The target is a helix-turn-helix conjugative transposon-like domain-containing protein from Brevibacillus.

Target sequence, possibly one domain of the protein: MSLLTLVKRAQNNDESAMVEIIERFEPKIRKSLRFTDISVREDIHQEIVFRMIKAVKSYRLANESNRLIDREPL

Starting nanobody, numbered sequentially along the chain: QVQLQESGGGLVQPGGSLRLSCAASGSLSDDAVPGWYRQPPGKQREWVATILGGGGTLYADSVKGRFAISRDNAKNTVYLQMNDLKPEDTAVYYCNARTDSGNSWGQGTQVTVSS

Predicted complex (target, then binder):
């Protein structure tokens, strides 16, 4: 399933789509955190997850019957 | 600004169950990301579980299938049902919520799993 399709579903209150987006990015998030101080790593992880949820909900879709104005996909 | 208070910790035998509660001082918005973390003796705090505003749940691999996070929005409370507890689950468990106003932590509740 495409990321854009998941984002559209998550914006329509499909929480399983939101969970799948987060799970899809989790390995990349953990990889990016490997050089952070271990004492704050989980706090930064939580911040990234929080920001990801905000970004998914705020991603602007163009007219659904016409064309999409894409922001960069998550 | 949200204040969090954990309860429900205690001493339990391996294989036993406990339910932790986290009472929030006010409504948690749908954008809030509440969750549970734990700090085992002599180790760094580690993530356990997260629940999203619409009820979606995420778990650390070490607890999948044994722990269940839930929320009751009418009571502003987040729960962690812990089943099939093991000595490795011994830790101080912290409730957390990330909101627009920042990251809020409770003071922690001790869970001890001892044979």
């Amino acid at each position: 399933m495409s990321l854009l399709t998941l984002v559209k579903r998550a914006q329509n209150n499909d929480e399983s789509a939101m969970v799948e987006i987060i799970e899809r990015f989790e390995p990349k998030i953990r990889k990016s955190l490997r050089f952070t101080d271990i004492s704050v790593r989980e706090d930064i992880h939580q911040e990234i997850v929080f920001r990801m949820i905000k970004a998914v909900k705020s991603y602007r879709l163009a007219n659904e019957s016409n064309r999409l104005i894409d922001r960069e996909p998550l | 600004q949200v204040q969090l208070q954990e309860s429900g910790g205690g001493l339990v035998q391996p294989g036993g169950s406990l339910r932790l509660s986290c009472a929030a001082s006010g409504s948690l918005s749908d954008d809030a990301v509440p969750g549970w973390y734990r700090q085992p003796p002599g180790k760094q705090r580690e993530w356990v579980a997260t629940i999203l505003g619409g009820g979606g749940t995420l778990y650390a691999d070490s607890v999948k299938g044994r722990f269940a996070i839930s929320r009751d929005n009418a009571k502003n409370t987040v729960y962690l049902q812990m089943n099939d507890l093991k000595p490795e689950d011994t830790a101080v468990y912290y409730c957390n919520a990330r909101t627009d106003s920042g990251n809020s932590w409770g003071q922690g509740t001790q869970v001890t799993v001892s044979s």

All structures and effects on binding here are a prediction model's estimates, and none has been measured.

Q: The starting design is the first template, and its mutant carries D31->E and L52->Q. D31 in CDR1 forms salt bridges with target K54 and K57, while L52 in CDR2 packs against target E15, M18 and I22. How does the mutant compare?

A: It ranks worse, and no reliable binding position emerges. Glutamate keeps the charge, whereas glutamine brings a polar group to a partly hydrophobic patch. That makes L52->Q the likelier cause, though neither edit is tested alone.

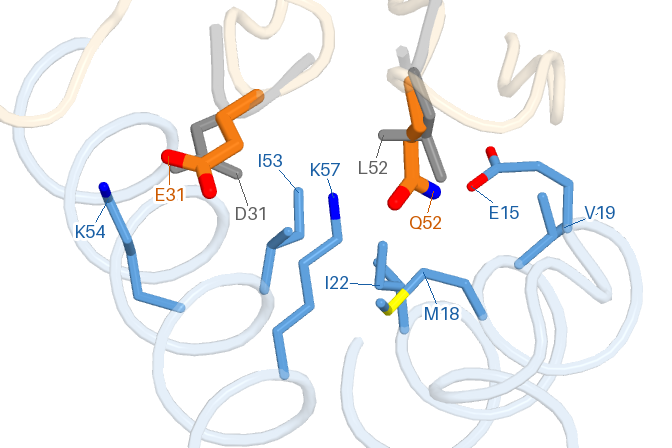
L52->Q and D31->E, laid onto the template's pose near target M18, I22, K54 and K57, with old side chains gray, new ones orange and target residues blue. In every panel, a dashed line is a polar contact in that particular model; the text counts only contacts that most of the models share.

Q: In CDR3, N96 hydrogen-bonds to target Q46. R98 lies against target Q46 and F50 and pairs with E47, close to the like-charged R51. What do N96->W and R98->P do?

A: The mutant ranks lower and cannot be placed with confidence. Tryptophan may crowd Q46, while proline removes the charge and constrains the backbone.

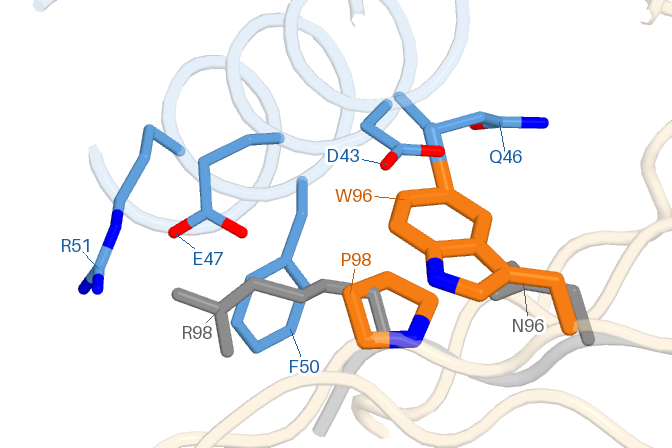
R98->P and N96->W beside target Q46, E47, F50 and R51.

Q: CDR1's D30 only grazes target K57, and R98 pairs with target E47. What follows from D30->N and R98->K?

A: The ranking hardly moves, so the template stays. N30 still grazes K57, and K98 keeps the salt bridge while packing against target Q46, E47 and F50. Either long, positive side chain appears to serve.

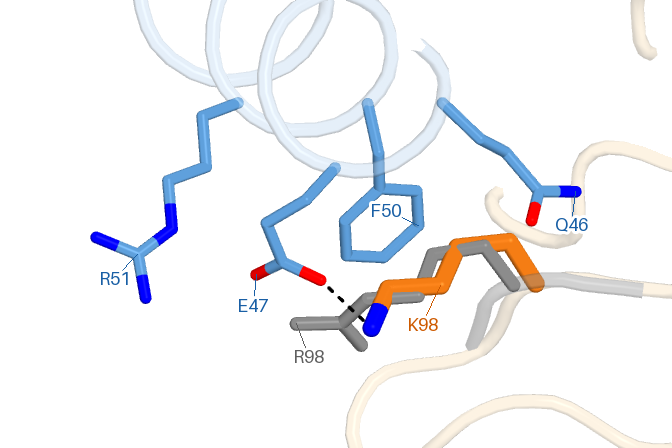
R98->K with target Q46, E47, F50 and R51.

Q: V33 in CDR1 rests on target F50, which T99 in CDR3 just brushes. How do V33->I and T99->S fare?

A: This mutant ranks better and becomes the template. Both positions keep their contacts, and binder L58 now packs on target V19. Isoleucine may cover the aromatic ring more fully, but the contacts do not clearly explain the gain.

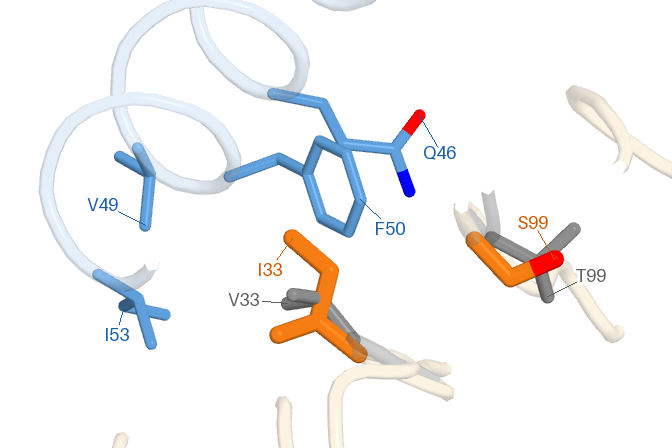
V33->I and T99->S near target V49, F50 and I53.

Q: In this template D31 only skims target F50 and K54, and CDR3's N103 has no stable partner. What about D31->Y with N103->H?

A: The result ranks far worse, with no dependable pose. Two aromatic rings may be too much bulk for the edge of the interface, although their effects cannot be separated.

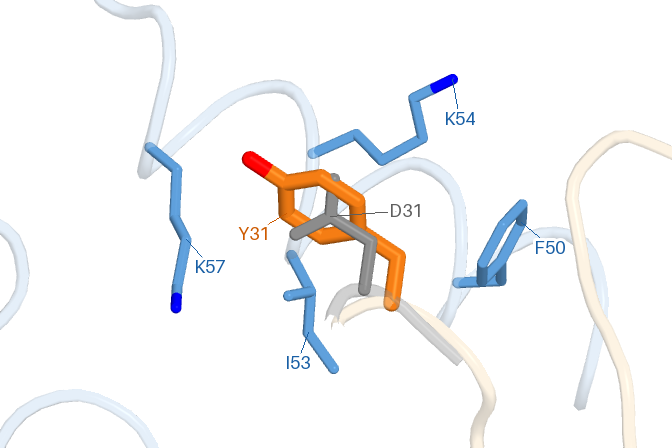
D31->Y near target F50, I53, K54 and K57.

Q: Next come D31->S, at that same lightly touching position, and G54->A in CDR2, where the glycine backbone hydrogen-bonds to target E15. Where does this mutant land?

A: It ranks about level and is not adopted. S31 brushes target F50. A54 keeps the backbone bond and packs on E15, and binder G55 gains a backbone bond to it. Position 54 seems to have room for a side chain, and the charge at 31 looks dispensable here.

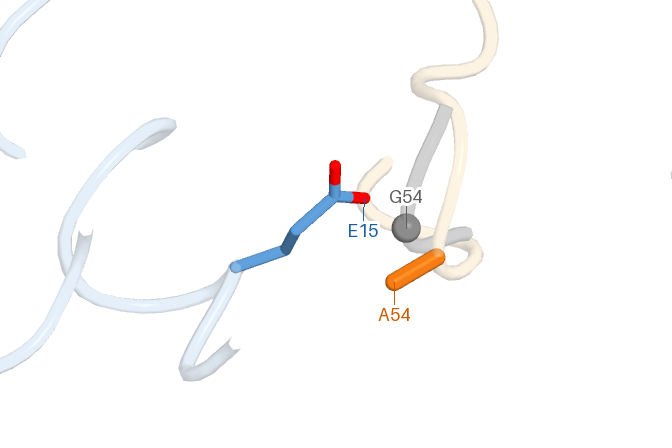
G54->A beside target E15.

Q: L52 packs against target E15 and M18, and S99 grazes target F50. What happens with L52->I and the reversion S99->T?

A: It ranks lower. T99 still grazes F50. I52 keeps M18 but trades E15 for target I53, and binder G56 loses its backbone bond to E15. Branching nearer the backbone may shift CDR2, though the reversion could also contribute.

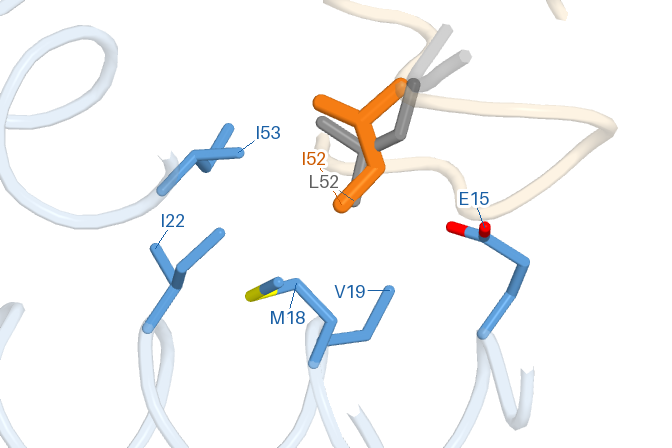
L52->I among target E15, M18, I22 and I53.

Q: R98 packs along target Q46, E47 and F50 and pairs with E47, while N103 has no steady contact. What is the effect of R98->F and N103->Y?

A: The mutant ranks worse. F98 packs on the same residues without the salt bridge, and Y103 just reaches target D43. Binder Y37 gains a hydrogen bond to Q46 and binder D100 packs on F50, but these apparently do not replace the charge pair.

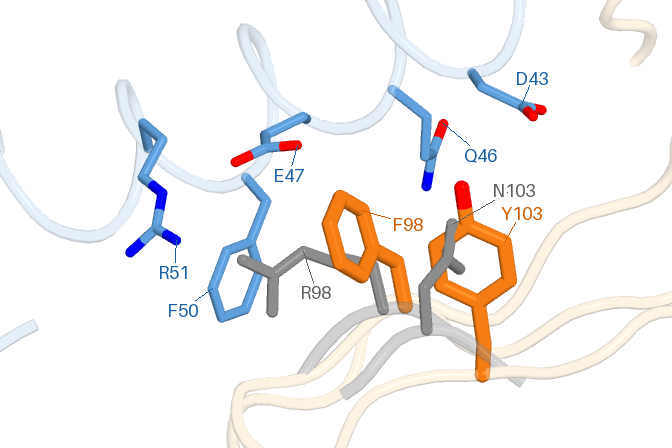
R98->F and N103->Y with target D43, Q46, E47 and F50.

Q: Take L52->N and N103->M, with L52 lying on target E15 and M18 and N103 still unengaged. How does the ranking respond?

A: It falls far lower, and the prediction finds no convincing pose. Short, polar asparagine is probably poor cover for methionine, echoing L52->Q, though M103 may share the blame.

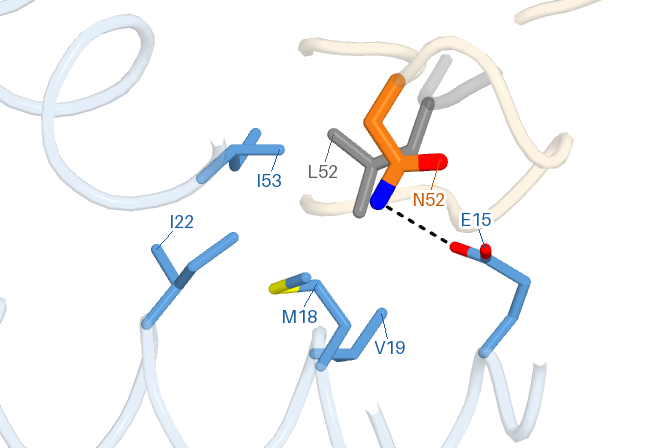
L52->N near target E15, M18, V19 and I22.

Q: CDR3's D100 forms a salt bridge with target K54, and N103 lacks a regular partner. What do D100->E and N103->T bring?

A: The mutant ranks higher, and both edits enter the template. E100 pairs with target R51 as well as K54, T103 brushes target Q46, and binder D31 packs on target F50. Glutamate's extra reach toward the basic patch plausibly helps, but it is not isolated from N103->T.

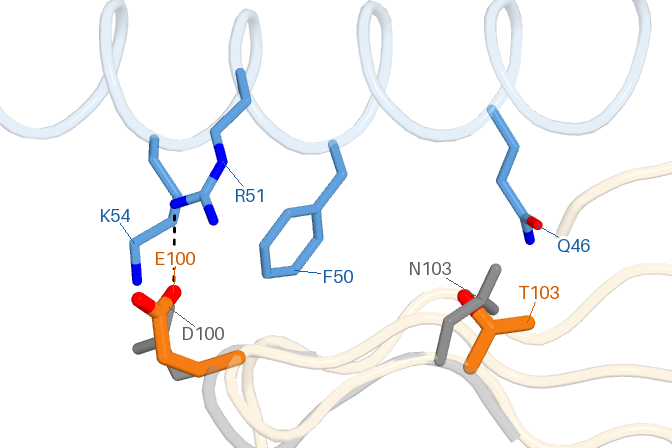
D100->E and N103->T with target Q46, F50, R51 and K54.

Q: G55 in CDR2 lightly touches target E15, and N96 hydrogen-bonds to target Q46. How do G55->V and N96->L compare?

A: Together they rank worse. V55 bonds to E15 through its backbone, but L96 has no lasting contact. Packing shifts elsewhere, with binder Y37 and W47 settling on Q46 while binder L52 leaves target I22. Leucine's inability to replace the amide's hydrogen bond is a likely cost.

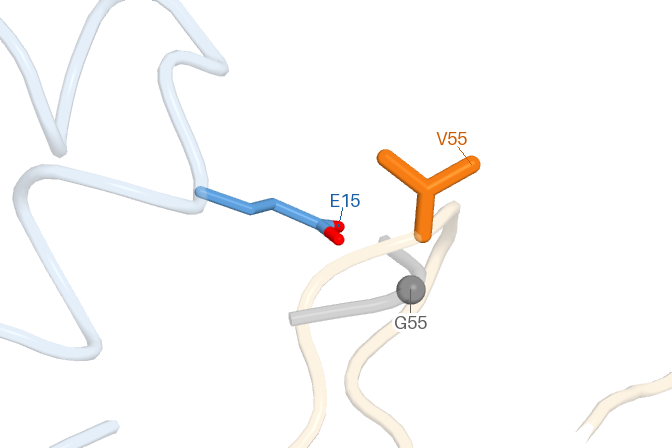
G55->V beside target E15.

Q: D31 now packs on target F50 and pairs with target K54, while S99 skims F50. What results from D31->Y and S99->Y?

A: This one ranks far lower. Both tyrosines merely graze F50, and position 31 loses its salt bridge. Since serine was tolerated there, bulk may matter more than the missing charge.

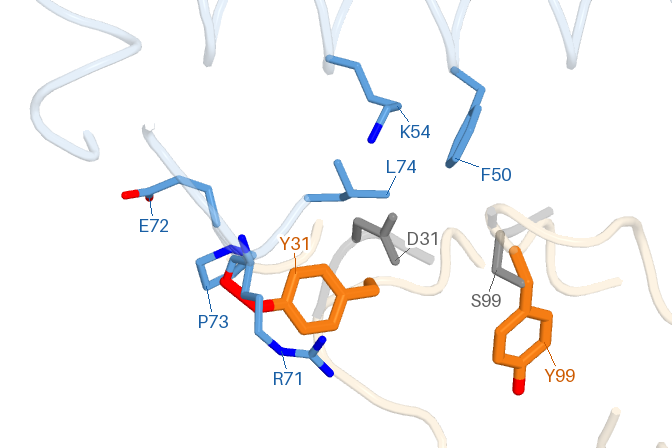
D31->Y and S99->Y near target F50, K54 and the tail from R71 to L74.

Q: In the current template's CDR2, G54 makes only slight contact with target E15, as T57 does with target V19. What comes of G54->Q and T57->S?

A: The mutant ranks better and takes over as template. S57 still brushes V19. Q54 packs on E15 and bonds to it through the backbone, as binder G53 and G55 now also do, although D31 and L52 give up some packing. A loop better arranged around the carboxylate may explain the gain, with the credit shared between the edits.

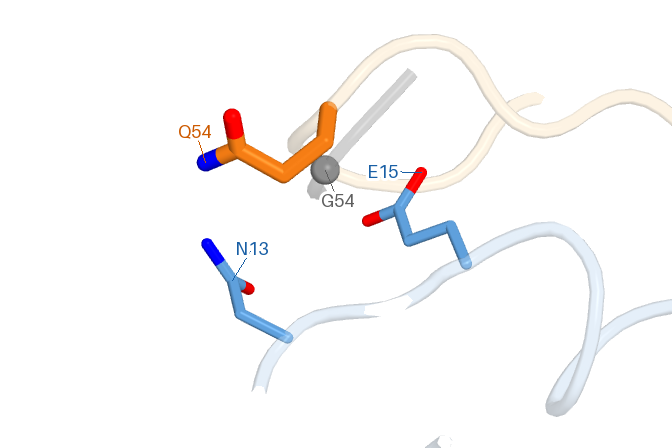
G54->Q with target N13 and E15.

Q: Q54 packs on and bonds to target E15. R98 lies on target Q46 and F50 and pairs with E47. What about the reversion Q54->G together with R98->Y?

A: It ranks far worse. G54 keeps its backbone bond but loses the packing, and binder G53 lets go of E15. Y98 retains its packing and offers E47 a hydrogen bond in place of the salt bridge. Both sites probably suffer.

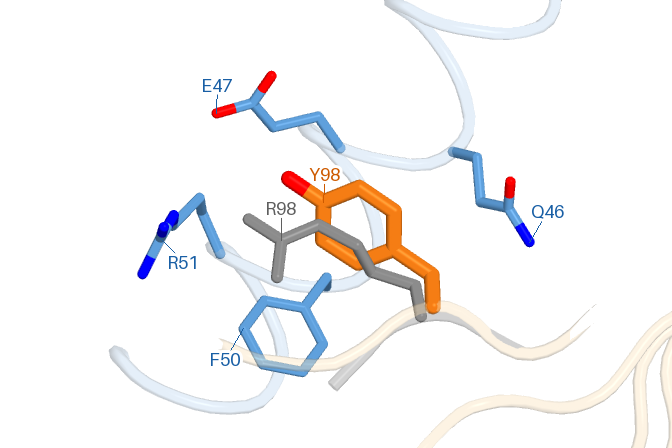
R98->Y with target Q46, E47, F50 and R51.

Q: D31 and E100 both form salt bridges with target K54, and E100 also packs on K54 and target F50. How do D31->N and E100->H perform?

A: They rank lower. N31 makes a backbone hydrogen bond with K54 and H100 packs against it, but neither salt bridge survives. Binder N96 also loses its bond to target Q46. The lysine seems to need an acidic partner, perhaps chiefly at 100.

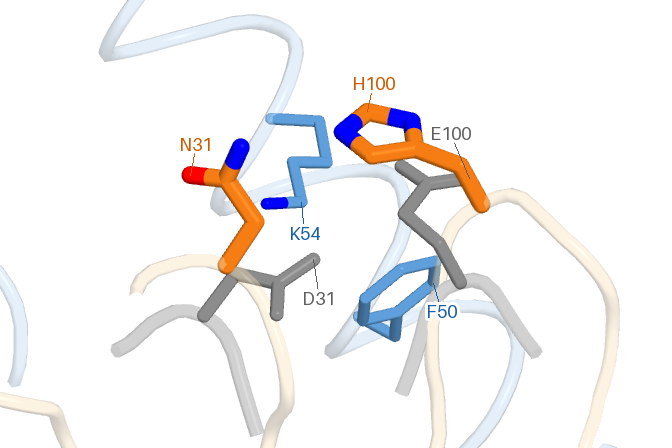
E100->H and D31->N beside target F50 and K54.

Q: CDR2's G56 bonds to target E15 through its backbone, and S99 grazes target F50. What do G56->W and S99->L do?

A: The mutant ranks far worse and has no trustworthy pose. Tryptophan may not fit the turn around E15, and leucine may crowd position 99.

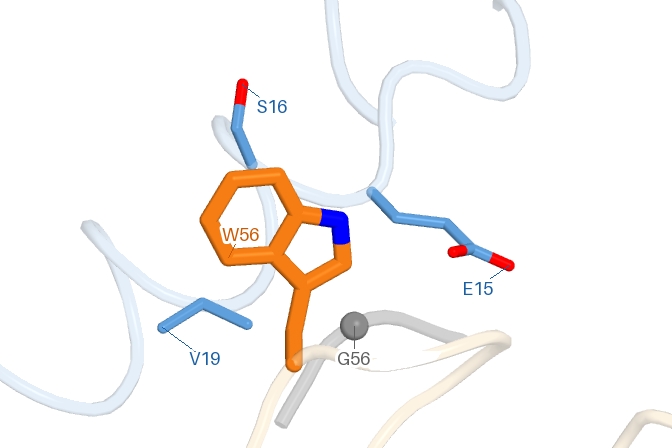
G56->W near target E15, S16 and V19.

Q: G55 makes a backbone bond to target E15, and N96 hydrogen-bonds to target Q46. Where do G55->S and N96->K leave the design?

A: They leave it ranked far lower. S55 keeps the backbone bond and adds a side-chain bond, but K96 only skims target D43 and Q46. Binder L52 and G53 lose their E15 contacts, and D31 loses its salt bridge to target K54. Losing the Q46 bond, or distorting the glycine turn, could displace the binder.

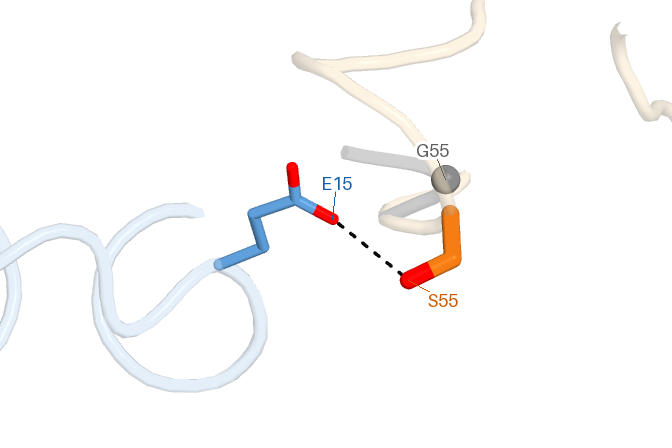
G55->S beside target E15.

Q: S57 brushes target V19, while R98 packs on target Q46 and F50 and pairs with E47. What is the outcome of S57->H and R98->F?

A: It ranks far worse. H57 still only brushes V19, and F98 keeps the packing without the salt bridge. Binder L52 and G53 lose contact with target E15. The missing charge fits the other aromatic edits at 98, though histidine may also disturb CDR2.

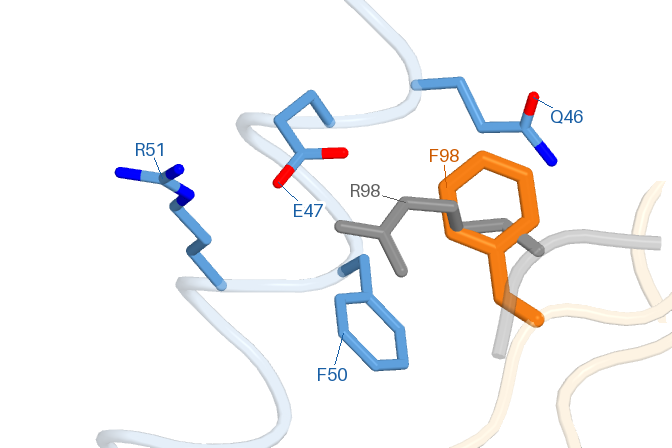
R98->F with target Q46, E47, F50 and R51.

The best design overall carries V33->I, G54->Q, T57->S, T99->S, D100->E and N103->T. It ranks far better than the start, and its predicted interface is moderately confident.

Final sequence: QVQLQESGGGLVQPGGSLRLSCAASGSLSDDAIPGWYRQPPGKQREWVATILGQGGSLYADSVKGRFAISRDNAKNTVYLQMNDLKPEDTAVYYCNARSESGTSWGQGTQVTVSS

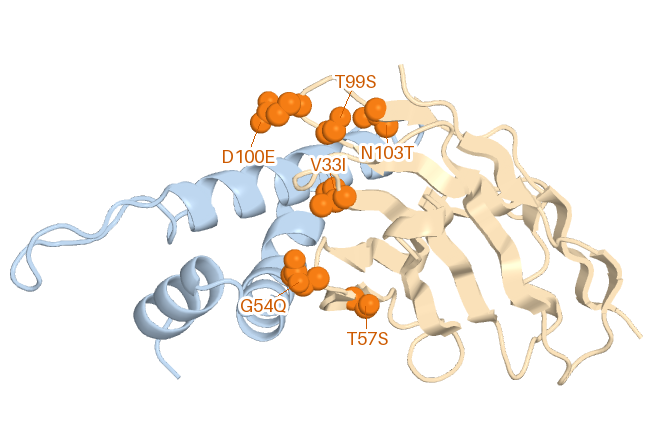
The final complex, with the target pale blue, the binder pale orange and side chains that differ from the start as orange spheres.

The predictions favor a binder that wraps target E15 in backbone hydrogen bonds from positions 53 to 56, with glutamine at 54 and glycine around it. Hydrophobic side chains cover the nearby surfaces: binder L52 on target M18, L58 on V19 and I22, and I33 on F50 and I53. In the binder's framework, which is never edited, Y37 meets target E42, Q44 meets I38 and S39, and R45 pairs with D43.

In CDR3, the predictions prefer asparagine at 96 for target Q46, arginine or lysine at 98 for target E47, and glutamate at 100 for target K54, supported by binder D31. They disfavor replacing L52 or N96, removing the charge at 98 or 100, and adding bulk at 31, 56 or 99. Because every mutant pairs two edits, these preferences remain inferences, firmest where several mutants agree.